Biochemist: The target is a STAS/SEC14 domain-containing protein from Alteromonadaceae.

Target sequence: MKIFSNPNAKLKSKYGQYQIAVLGSIVGVSAEGMADAAAIERYARDMMDVINSFDGDRWAFLGFLHGSALLTKAGEAELQRSIEWRAKHGMKLGALVIGDTTVQPIVRAQFQRIYDKAGLELGIFTNEEDAIEWLNEKGFES

Starting minibinder: MTPKELAYEDVKETMKKYGVLQAPDGQMFYIPPSGKGIETIEELFNDPEFEAFLKRLGSTLSPEDFEEVVVDLFEKGMQPPQ

A model of the two together, with the target as the first chain:
């Protein structure tokens, strides 16, 4: 993934990893594997620092979701709160890159509920190029 | 039985193939290594044979019931073993 050639934050462990990168007005995140509580807290701090660096300017989220991308009920609630916070801090829409799996209709419904409640537009794609093209069409990064 | 009740029975039968740990109250909470080399719930969801099972559930259940059954299975598979 080209956007992560020079990440703004990253963590790699034997259990999992994440990368956060900024490309103009796009905040990209890729995460995979398992994370303990300490890794989750560090990720949240790194994301807050990146978001605060926009100083209230508008930005778009680009998420690379590995695996099935399924959310537990608790996970959906937690992400809902996070996305609502991000919406208050300049996030205007999101693009998610997810696999074309049998459970994708469930994942689409979960994330659509989250973004609808936050008042944000959501696009779901199976590849990076389509997601970035869509974000460019919406006026981000280009 | 309702389609959802049949789906939960189908889950129970299907999960016998994968060596599921079962709590004393009958709840599934971990999917240990099996003869198929599957160690996590995410690896299970990517198994071609299990994918066929999921397609069967999706074709027989409403979208709401499909989500409920699948998310419940996913949550139980994310719990650590006792």
């Amino acid at each position: 993934m080209k956007i992560f050639s020079n990440p703004n934050a990253k963590l790699k462990s034997k259990y999992g990893q994440y990368q956060i990168a900024v490309l103009g007005s796009i905040v990209g995140v890729s995460a995979e594997g398992m994370a303990d509580a300490a890794a989750i807290e560090r990720y949240a701090r790194d994301m807050m620092d990146v978001i605060n660096s926009f100083d209230g300017d508008r930005w778009a989220f680009l998420g690379f979701l590995h695996g099935s991308a399924l959310l537990t009920k608790a996970g959906e609630a937690e992400l809902q709160r996070s996305i609502e916070w991000r919406a208050k801090h300049g996030m205007k829409l999101g693009a998610l890159v997810i696999g074309d799996t049998t459970v994708q209709p469930i994942v689409r419904a979960q994330f659509q509920r989250i973004y609808d409640k936050a008042g944000l537009e959501l696009g779901i794609f199976t590849n990076e190029e389509d997601a970035i093209e869509w974000l460019n069409e919406k006026g981000f990064e280009s | 039985m309702t389609p959802k009740e049949l789906a939960y029975e189908d889950v129970k039968e299907t999960m016998k193939k994968y060596g599921v740990l079962q709590a004393p109250d009958g709840q599934m909470f971990y999917i240990p290594p099996s003869g198929k080399g599957i160690e996590t719930i995410e690896e299970l969801f990517n198994d071609p044979e299990f994918e066929a099972f999921l397609k069967r559930l999706g074709s027989t259940l409403s979208p709401e019931d499909f989500e409920e059954v699948v998310v419940d299975l996913f949550e139980k598979g994310m719990q650590p073993p006792q």

Structural biologist: Every structure and binding outcome we discuss comes from computation, not experimental measurement.

Biochemist: The first step is L54S/K55E, in binder helix 3. L54 rests against target T102, which K55 only grazes. Does the variant retain, exceed or fall short of the starting design's predicted binding?

Structural biologist: It falls far short, with no reliable placement on the target. Losing a hydrophobic side chain or reversing a charge could be responsible. The starting design remains our baseline.

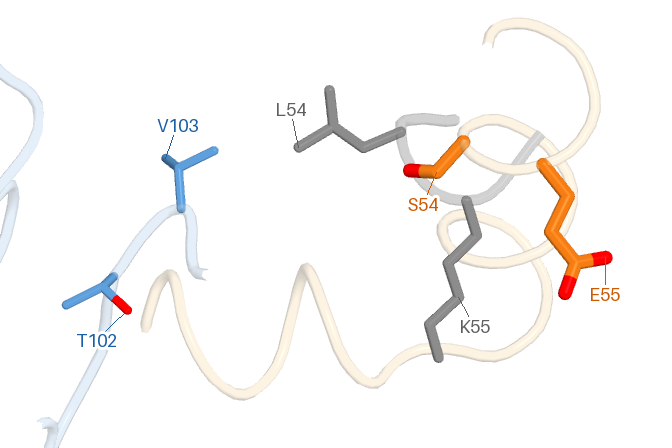
L54S/K55E near target T102 and V103, with old side chains gray, new ones orange and target residues blue. These views use one predicted model apiece and draw its polar contacts as dashes; the text goes by what most predictions agree on, which may be fewer bonds.

Biochemist: M15→H changes a helix 1 residue with no steady target contact. Is it correct to say this outperforms the baseline?

Structural biologist: No, it is predicted to underperform. H15 makes no lasting contact either, while binder F45 gains one with target S68. The contacts don't explain the decline.

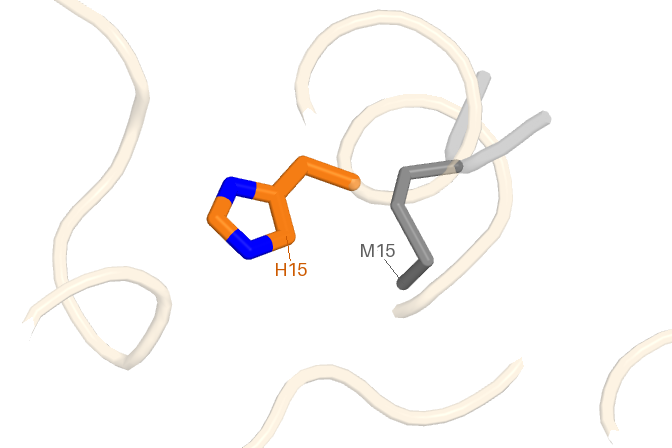
M15→H, with no target residue near enough to draw.

Biochemist: How does L54→Q, replacing only the leucine against target T102, alter recognition?

Structural biologist: Predicted recognition worsens sharply, and no convincing bound arrangement emerges. Glutamine is polar, so leucine's hydrophobic character probably matters, either against the target or in holding the binder's helices together.

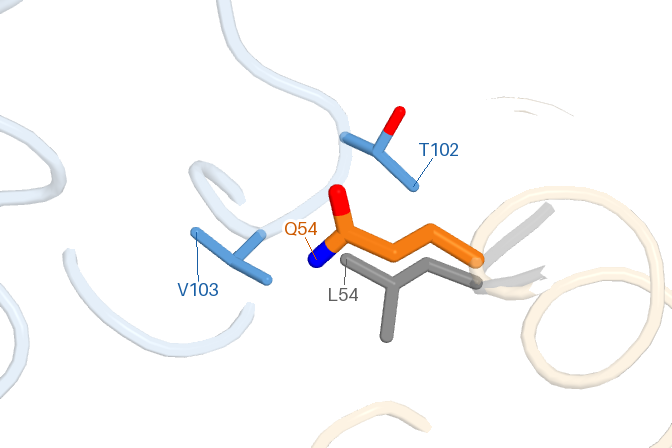
L54→Q laid onto the baseline pose, near target T102 and V103.

Biochemist: In helix 4, binder E67 forms a salt bridge with target R113, leans on I106 and sits near the like-charged E76. Does E67→A hurt binding?

Structural biologist: Yes, predicted binding suffers badly. A67 still touches target I106, but the binder shifts, and its F74 picks up target M34. Losing the salt bridge apparently outweighs any relief from repulsion.

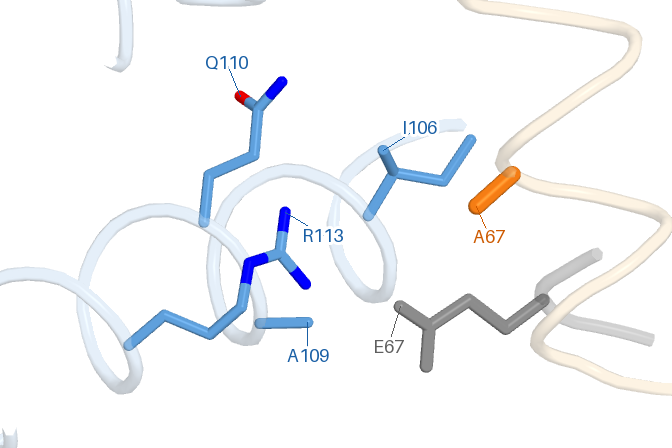
E67→A beside target I106, A109, Q110 and R113.

Biochemist: Binder F74, also in helix 4, lies against target L70 and T72. Does F74→K match, beat or trail the baseline?

Structural biologist: It trails far behind in the predictions, without a dependable pose. Lysine likely pays a heavy price for bringing a charge, which prefers water, onto a largely nonpolar patch.

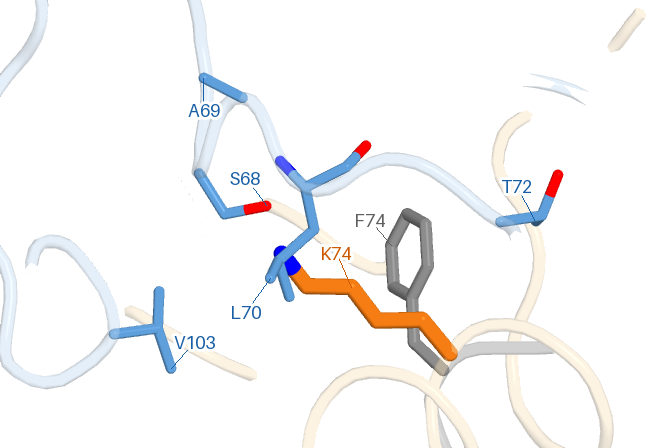
F74→K laid onto the baseline pose, near target S68, L70 and T72.

Biochemist: F45Y/E67L changes the helix 2 ring touching target L70 and V103, plus the glutamate paired with target R113. Would I be correct that it outperforms the baseline?

Structural biologist: No, it is predicted to do far worse, and its position is uncertain. Leucine cannot form the salt bridge, and tyrosine adds a hydroxyl by nonpolar residues. Either could contribute.

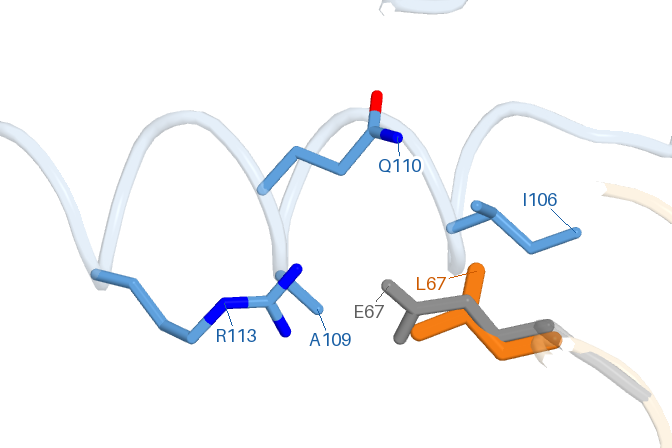
E67→L laid onto the baseline pose, near target I106 and R113.

Biochemist: F45K/F74E replaces both binder rings that meet target L70. What happens to recognition?

Structural biologist: It is expected to deteriorate greatly, and the binder has no clear docking position. Two charges around an exposed leucine probably disrupt hydrophobic packing, though I can't apportion the damage.

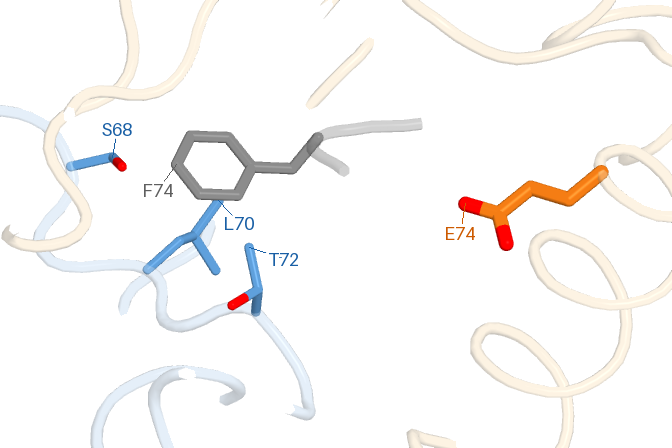
F74→E laid onto the baseline pose, near target S68, L70 and T72.

Biochemist: E67→H puts histidine where the glutamate meets target I106 and R113. Is that harmful?

Structural biologist: Yes, computed binding is much poorer, with no trustworthy pose. Histidine is mostly neutral, so it presumably cannot replace a carboxylate as the arginine's partner.

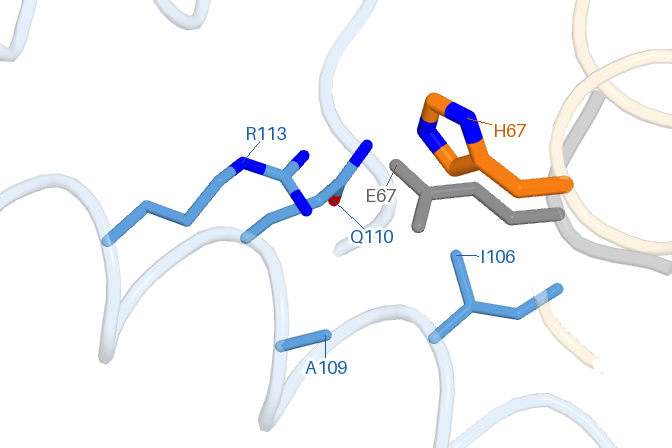
E67→H laid onto the baseline pose, near target I106 and R113.

Biochemist: That same glutamate's contact with target I106 is nonpolar. Does E67→F retain, exceed or fall short of baseline binding?

Structural biologist: The prediction falls far short, leaving the placement unresolved. A ring could in principle suit isoleucine, but it seems no substitute for the negative charge.

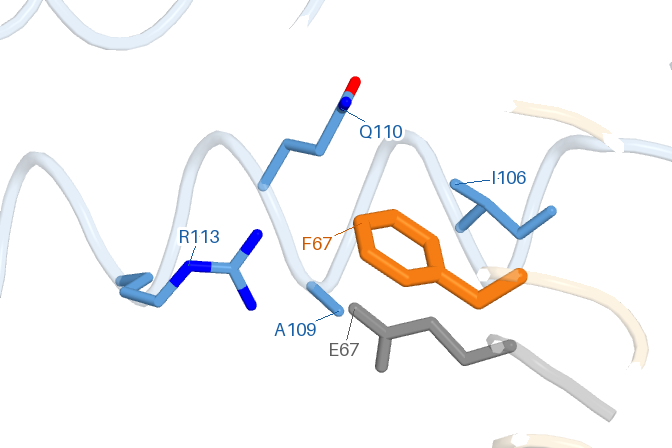
E67→F with target I106, A109, Q110 and R113.

Biochemist: L54F/E67H alters the binder's contacts with target T102 and with I106 and R113, respectively. Is it fair to say it outperforms the baseline?

Structural biologist: No, it is predicted to underperform severely, with no credible complex. E67→H alone already does that, so we learn little about phenylalanine at position 54.

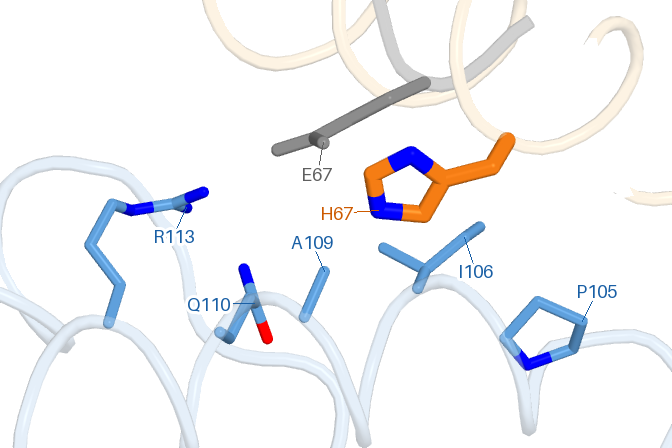
E67→H in the double variant, near target P105, I106 and R113.

Biochemist: How does F74→M, replacing the ring on target L70 and T72, alter recognition?

Structural biologist: Predicted recognition improves, and this becomes the baseline. M74 keeps both contacts and adds target M34 and L71. Binder I41, E42 and F45 also settle against target M34. Methionine is hydrophobic but flexible, so it may follow this surface better than a rigid ring and let helix 2 fit more closely.

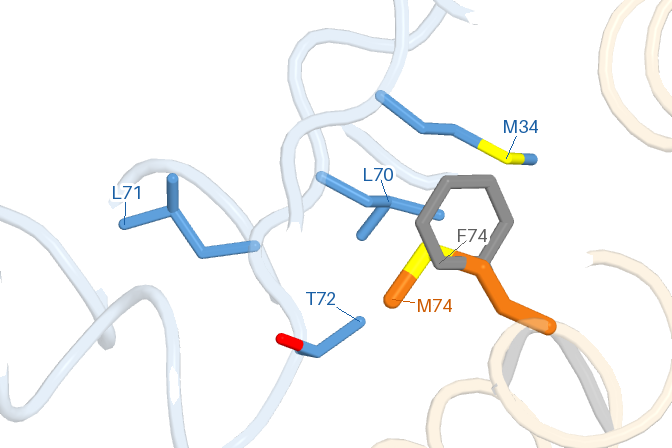
F74→M near target M34, L70, L71 and T72, with the old binder laid onto the new pose.

Biochemist: In V11L/F66W, binder V11 in helix 1 has no stable target contact, while F66 in helix 4 touches target I106. Does the pair hurt binding?

Structural biologist: No, predicted binding is essentially unchanged, and neither edit is carried forward. L11 stays off the interface. W66 spans target T102, P105 and I106, but binder L54 loses its contact with T102, so gains and losses may cancel.

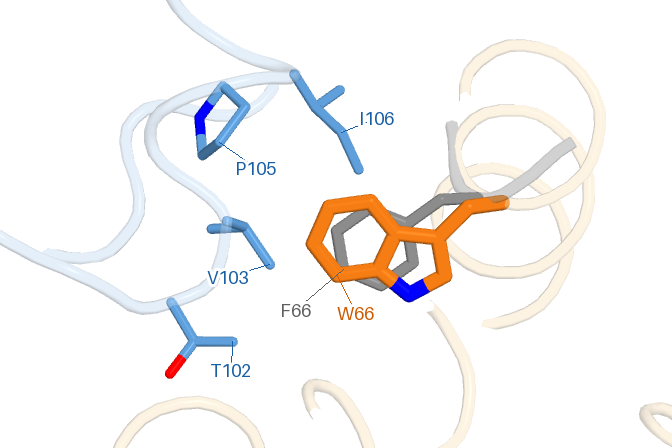
F66→W beside target T102, V103, P105 and I106.

Biochemist: Now F45D/M74F. Binder F45 touches target M34, L70 and V103, and binder M74 covers target M34 and L70 through T72. Does the variant equal, surpass or lag the baseline?

Structural biologist: It is predicted to lag far behind. D45 hydrogen-bonds to target S68, while binder E42 loses its hydrogen bonds there and its contact with target M34. F74 reaches only target M34 and L70. Undoing the methionine gain probably costs something, and aspartate may add to that by giving up nonpolar packing and competing with E42.

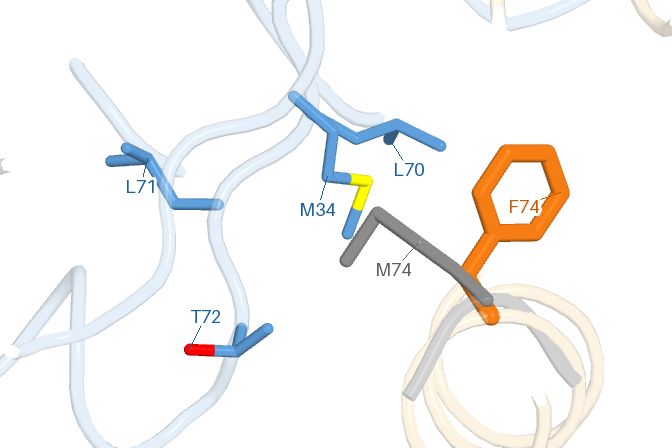
M74→F beside target M34, L70, L71 and T72.

Biochemist: M74→W puts tryptophan on that same patch around target M34 and L70. Is it correct that this outperforms the baseline?

Structural biologist: No, its modelled binding is weaker. W74 touches only target L70 and T72, like the original phenylalanine, and binder I41, E42 and F45 all lose target M34. Fit appears to matter more than bulk here.

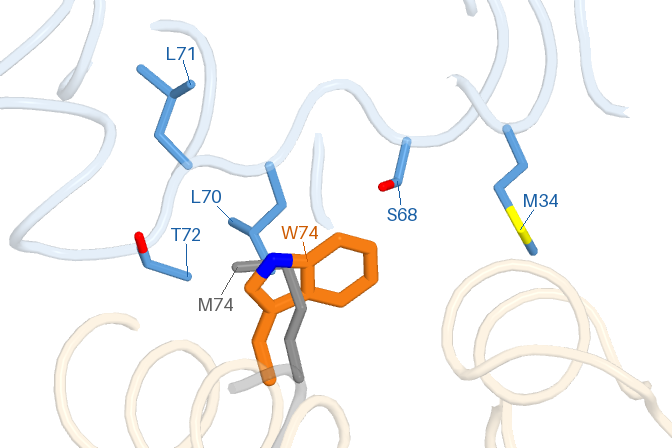
M74→W beside target M34, L70, L71 and T72.

Biochemist: Binder D72 is in helix 4 but makes no consistent target contact. How does D72→T affect recognition?

Structural biologist: Predicted recognition is about the same, so the baseline stands. The threonine doesn't engage the target either, which likely explains why the charge is dispensable.

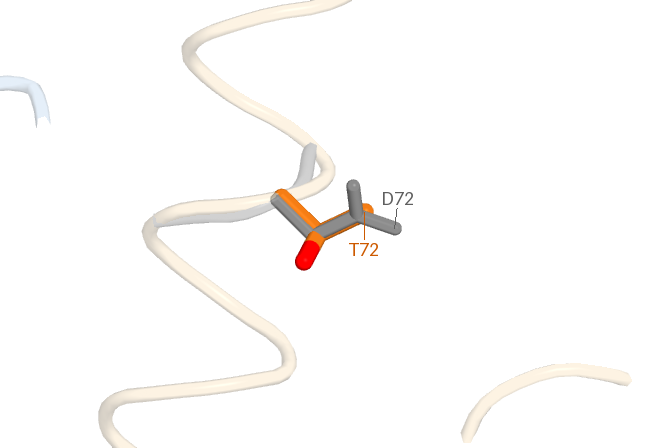
D72→T, with no target residue near enough to draw.

Biochemist: Binder E51 in helix 3 hydrogen-bonds to target T102, and binder F66 rests on target I106. Does E51F/F66M impair binding?

Structural biologist: Yes, the predicted loss is large. F51 lies against target T101 and T102 without that hydrogen bond, and M66 only brushes I106. The missing polar contact, the thinner packing or both could be responsible.

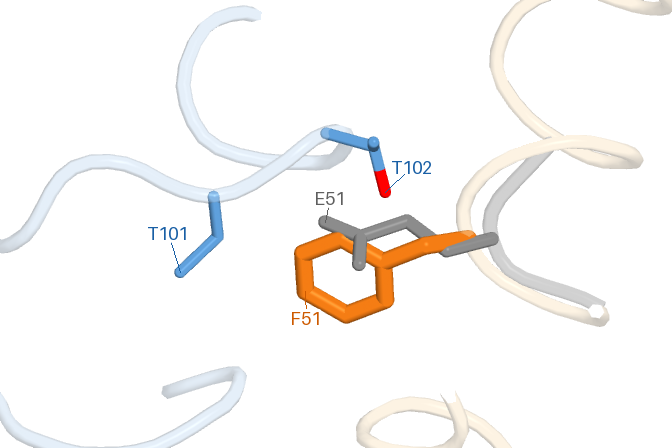
E51→F beside target T101 and T102.

Biochemist: E51H/E67V replaces the glutamates that engage target T102 and R113. Does it retain, exceed or fall short of baseline binding?

Structural biologist: It falls far short in the prediction, with no well-defined pose. Valine cannot pair with arginine, which fits the other losses at binder position 67, but the histidine's share is unknown.

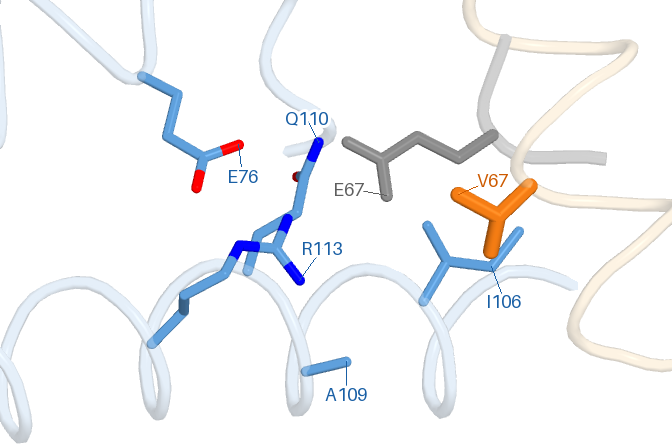
E67→V near target E76, I106 and R113.

Biochemist: F66W/Q79K enlarges the ring on target I106 and changes a binder loop residue with no steady target contact. Is it correct to say it outperforms the baseline?

Structural biologist: Yes, it is predicted to bind better, and both edits are kept. W66 again spans target T102, P105 and I106, while K79 makes no persistent contact. Binder F45 loses target V103, and binder L54 loses target T102. The broader ring may help, but it brings no net gain alongside V11→L, and neither present edit appears alone. The contacts don't settle which deserves credit.

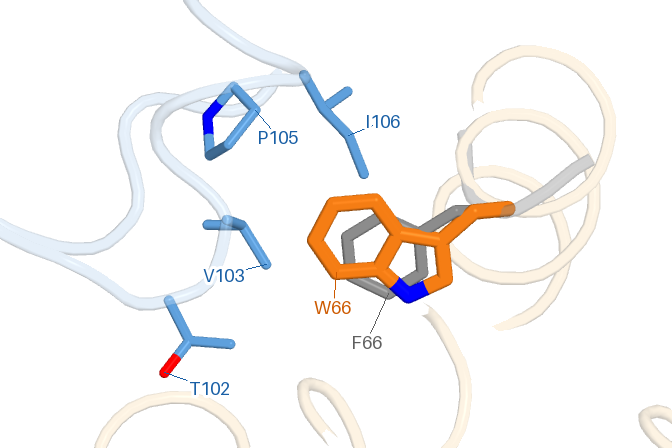
F66→W in the variant with Q79→K, beside target T102, P105 and I106.

Biochemist: Which design is best overall?

Structural biologist: The one carrying F66W/F74M/Q79K. Its predicted binding is far better than the start's, and its interface is modelled with confidence.

Final sequence: MTPKELAYEDVKETMKKYGVLQAPDGQMFYIPPSGKGIETIEELFNDPEFEAFLKRLGSTLSPEDWEEVVVDLMEKGMKPPQ

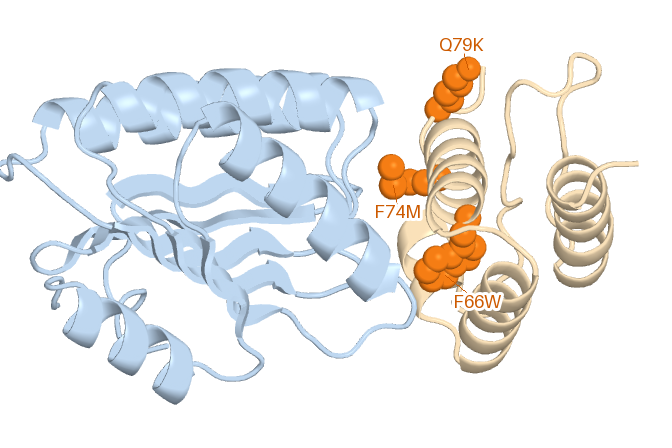
The final complex, with the target pale blue, the binder pale orange and side chains that differ from the start as orange spheres.

Biochemist: So what does this target want from a binder?

Structural biologist: The predictions favor hydrophobic cover on two patches, supported by polar contacts. At the target loops around M34 and L70, they prefer flexible methionine at binder position 74 to phenylalanine or tryptophan, with binder F45 and I41 nearby. At target T102, P105 and I106, they favor an aromatic residue at binder position 66, tryptophan in the best design, with binder V70 also touching I106. They strongly favor keeping binder E67 opposite target R113, since alanine, histidine and phenylalanine each do far worse.

In the final model, binder E42 also hydrogen-bonds to target S68, and binder E75 to the backbone of target K73. Binder T40 meets target K14 and Y15, and binder M78 meets target Y15, M34 and D36. No edit tests those contacts.

The predictions argue against removing the negative charge at binder position 67, placing a charge or bulky ring at 74, or making 54 polar. Charges at 45 and replacements of E51 also look unfavorable, though that evidence comes only from paired edits.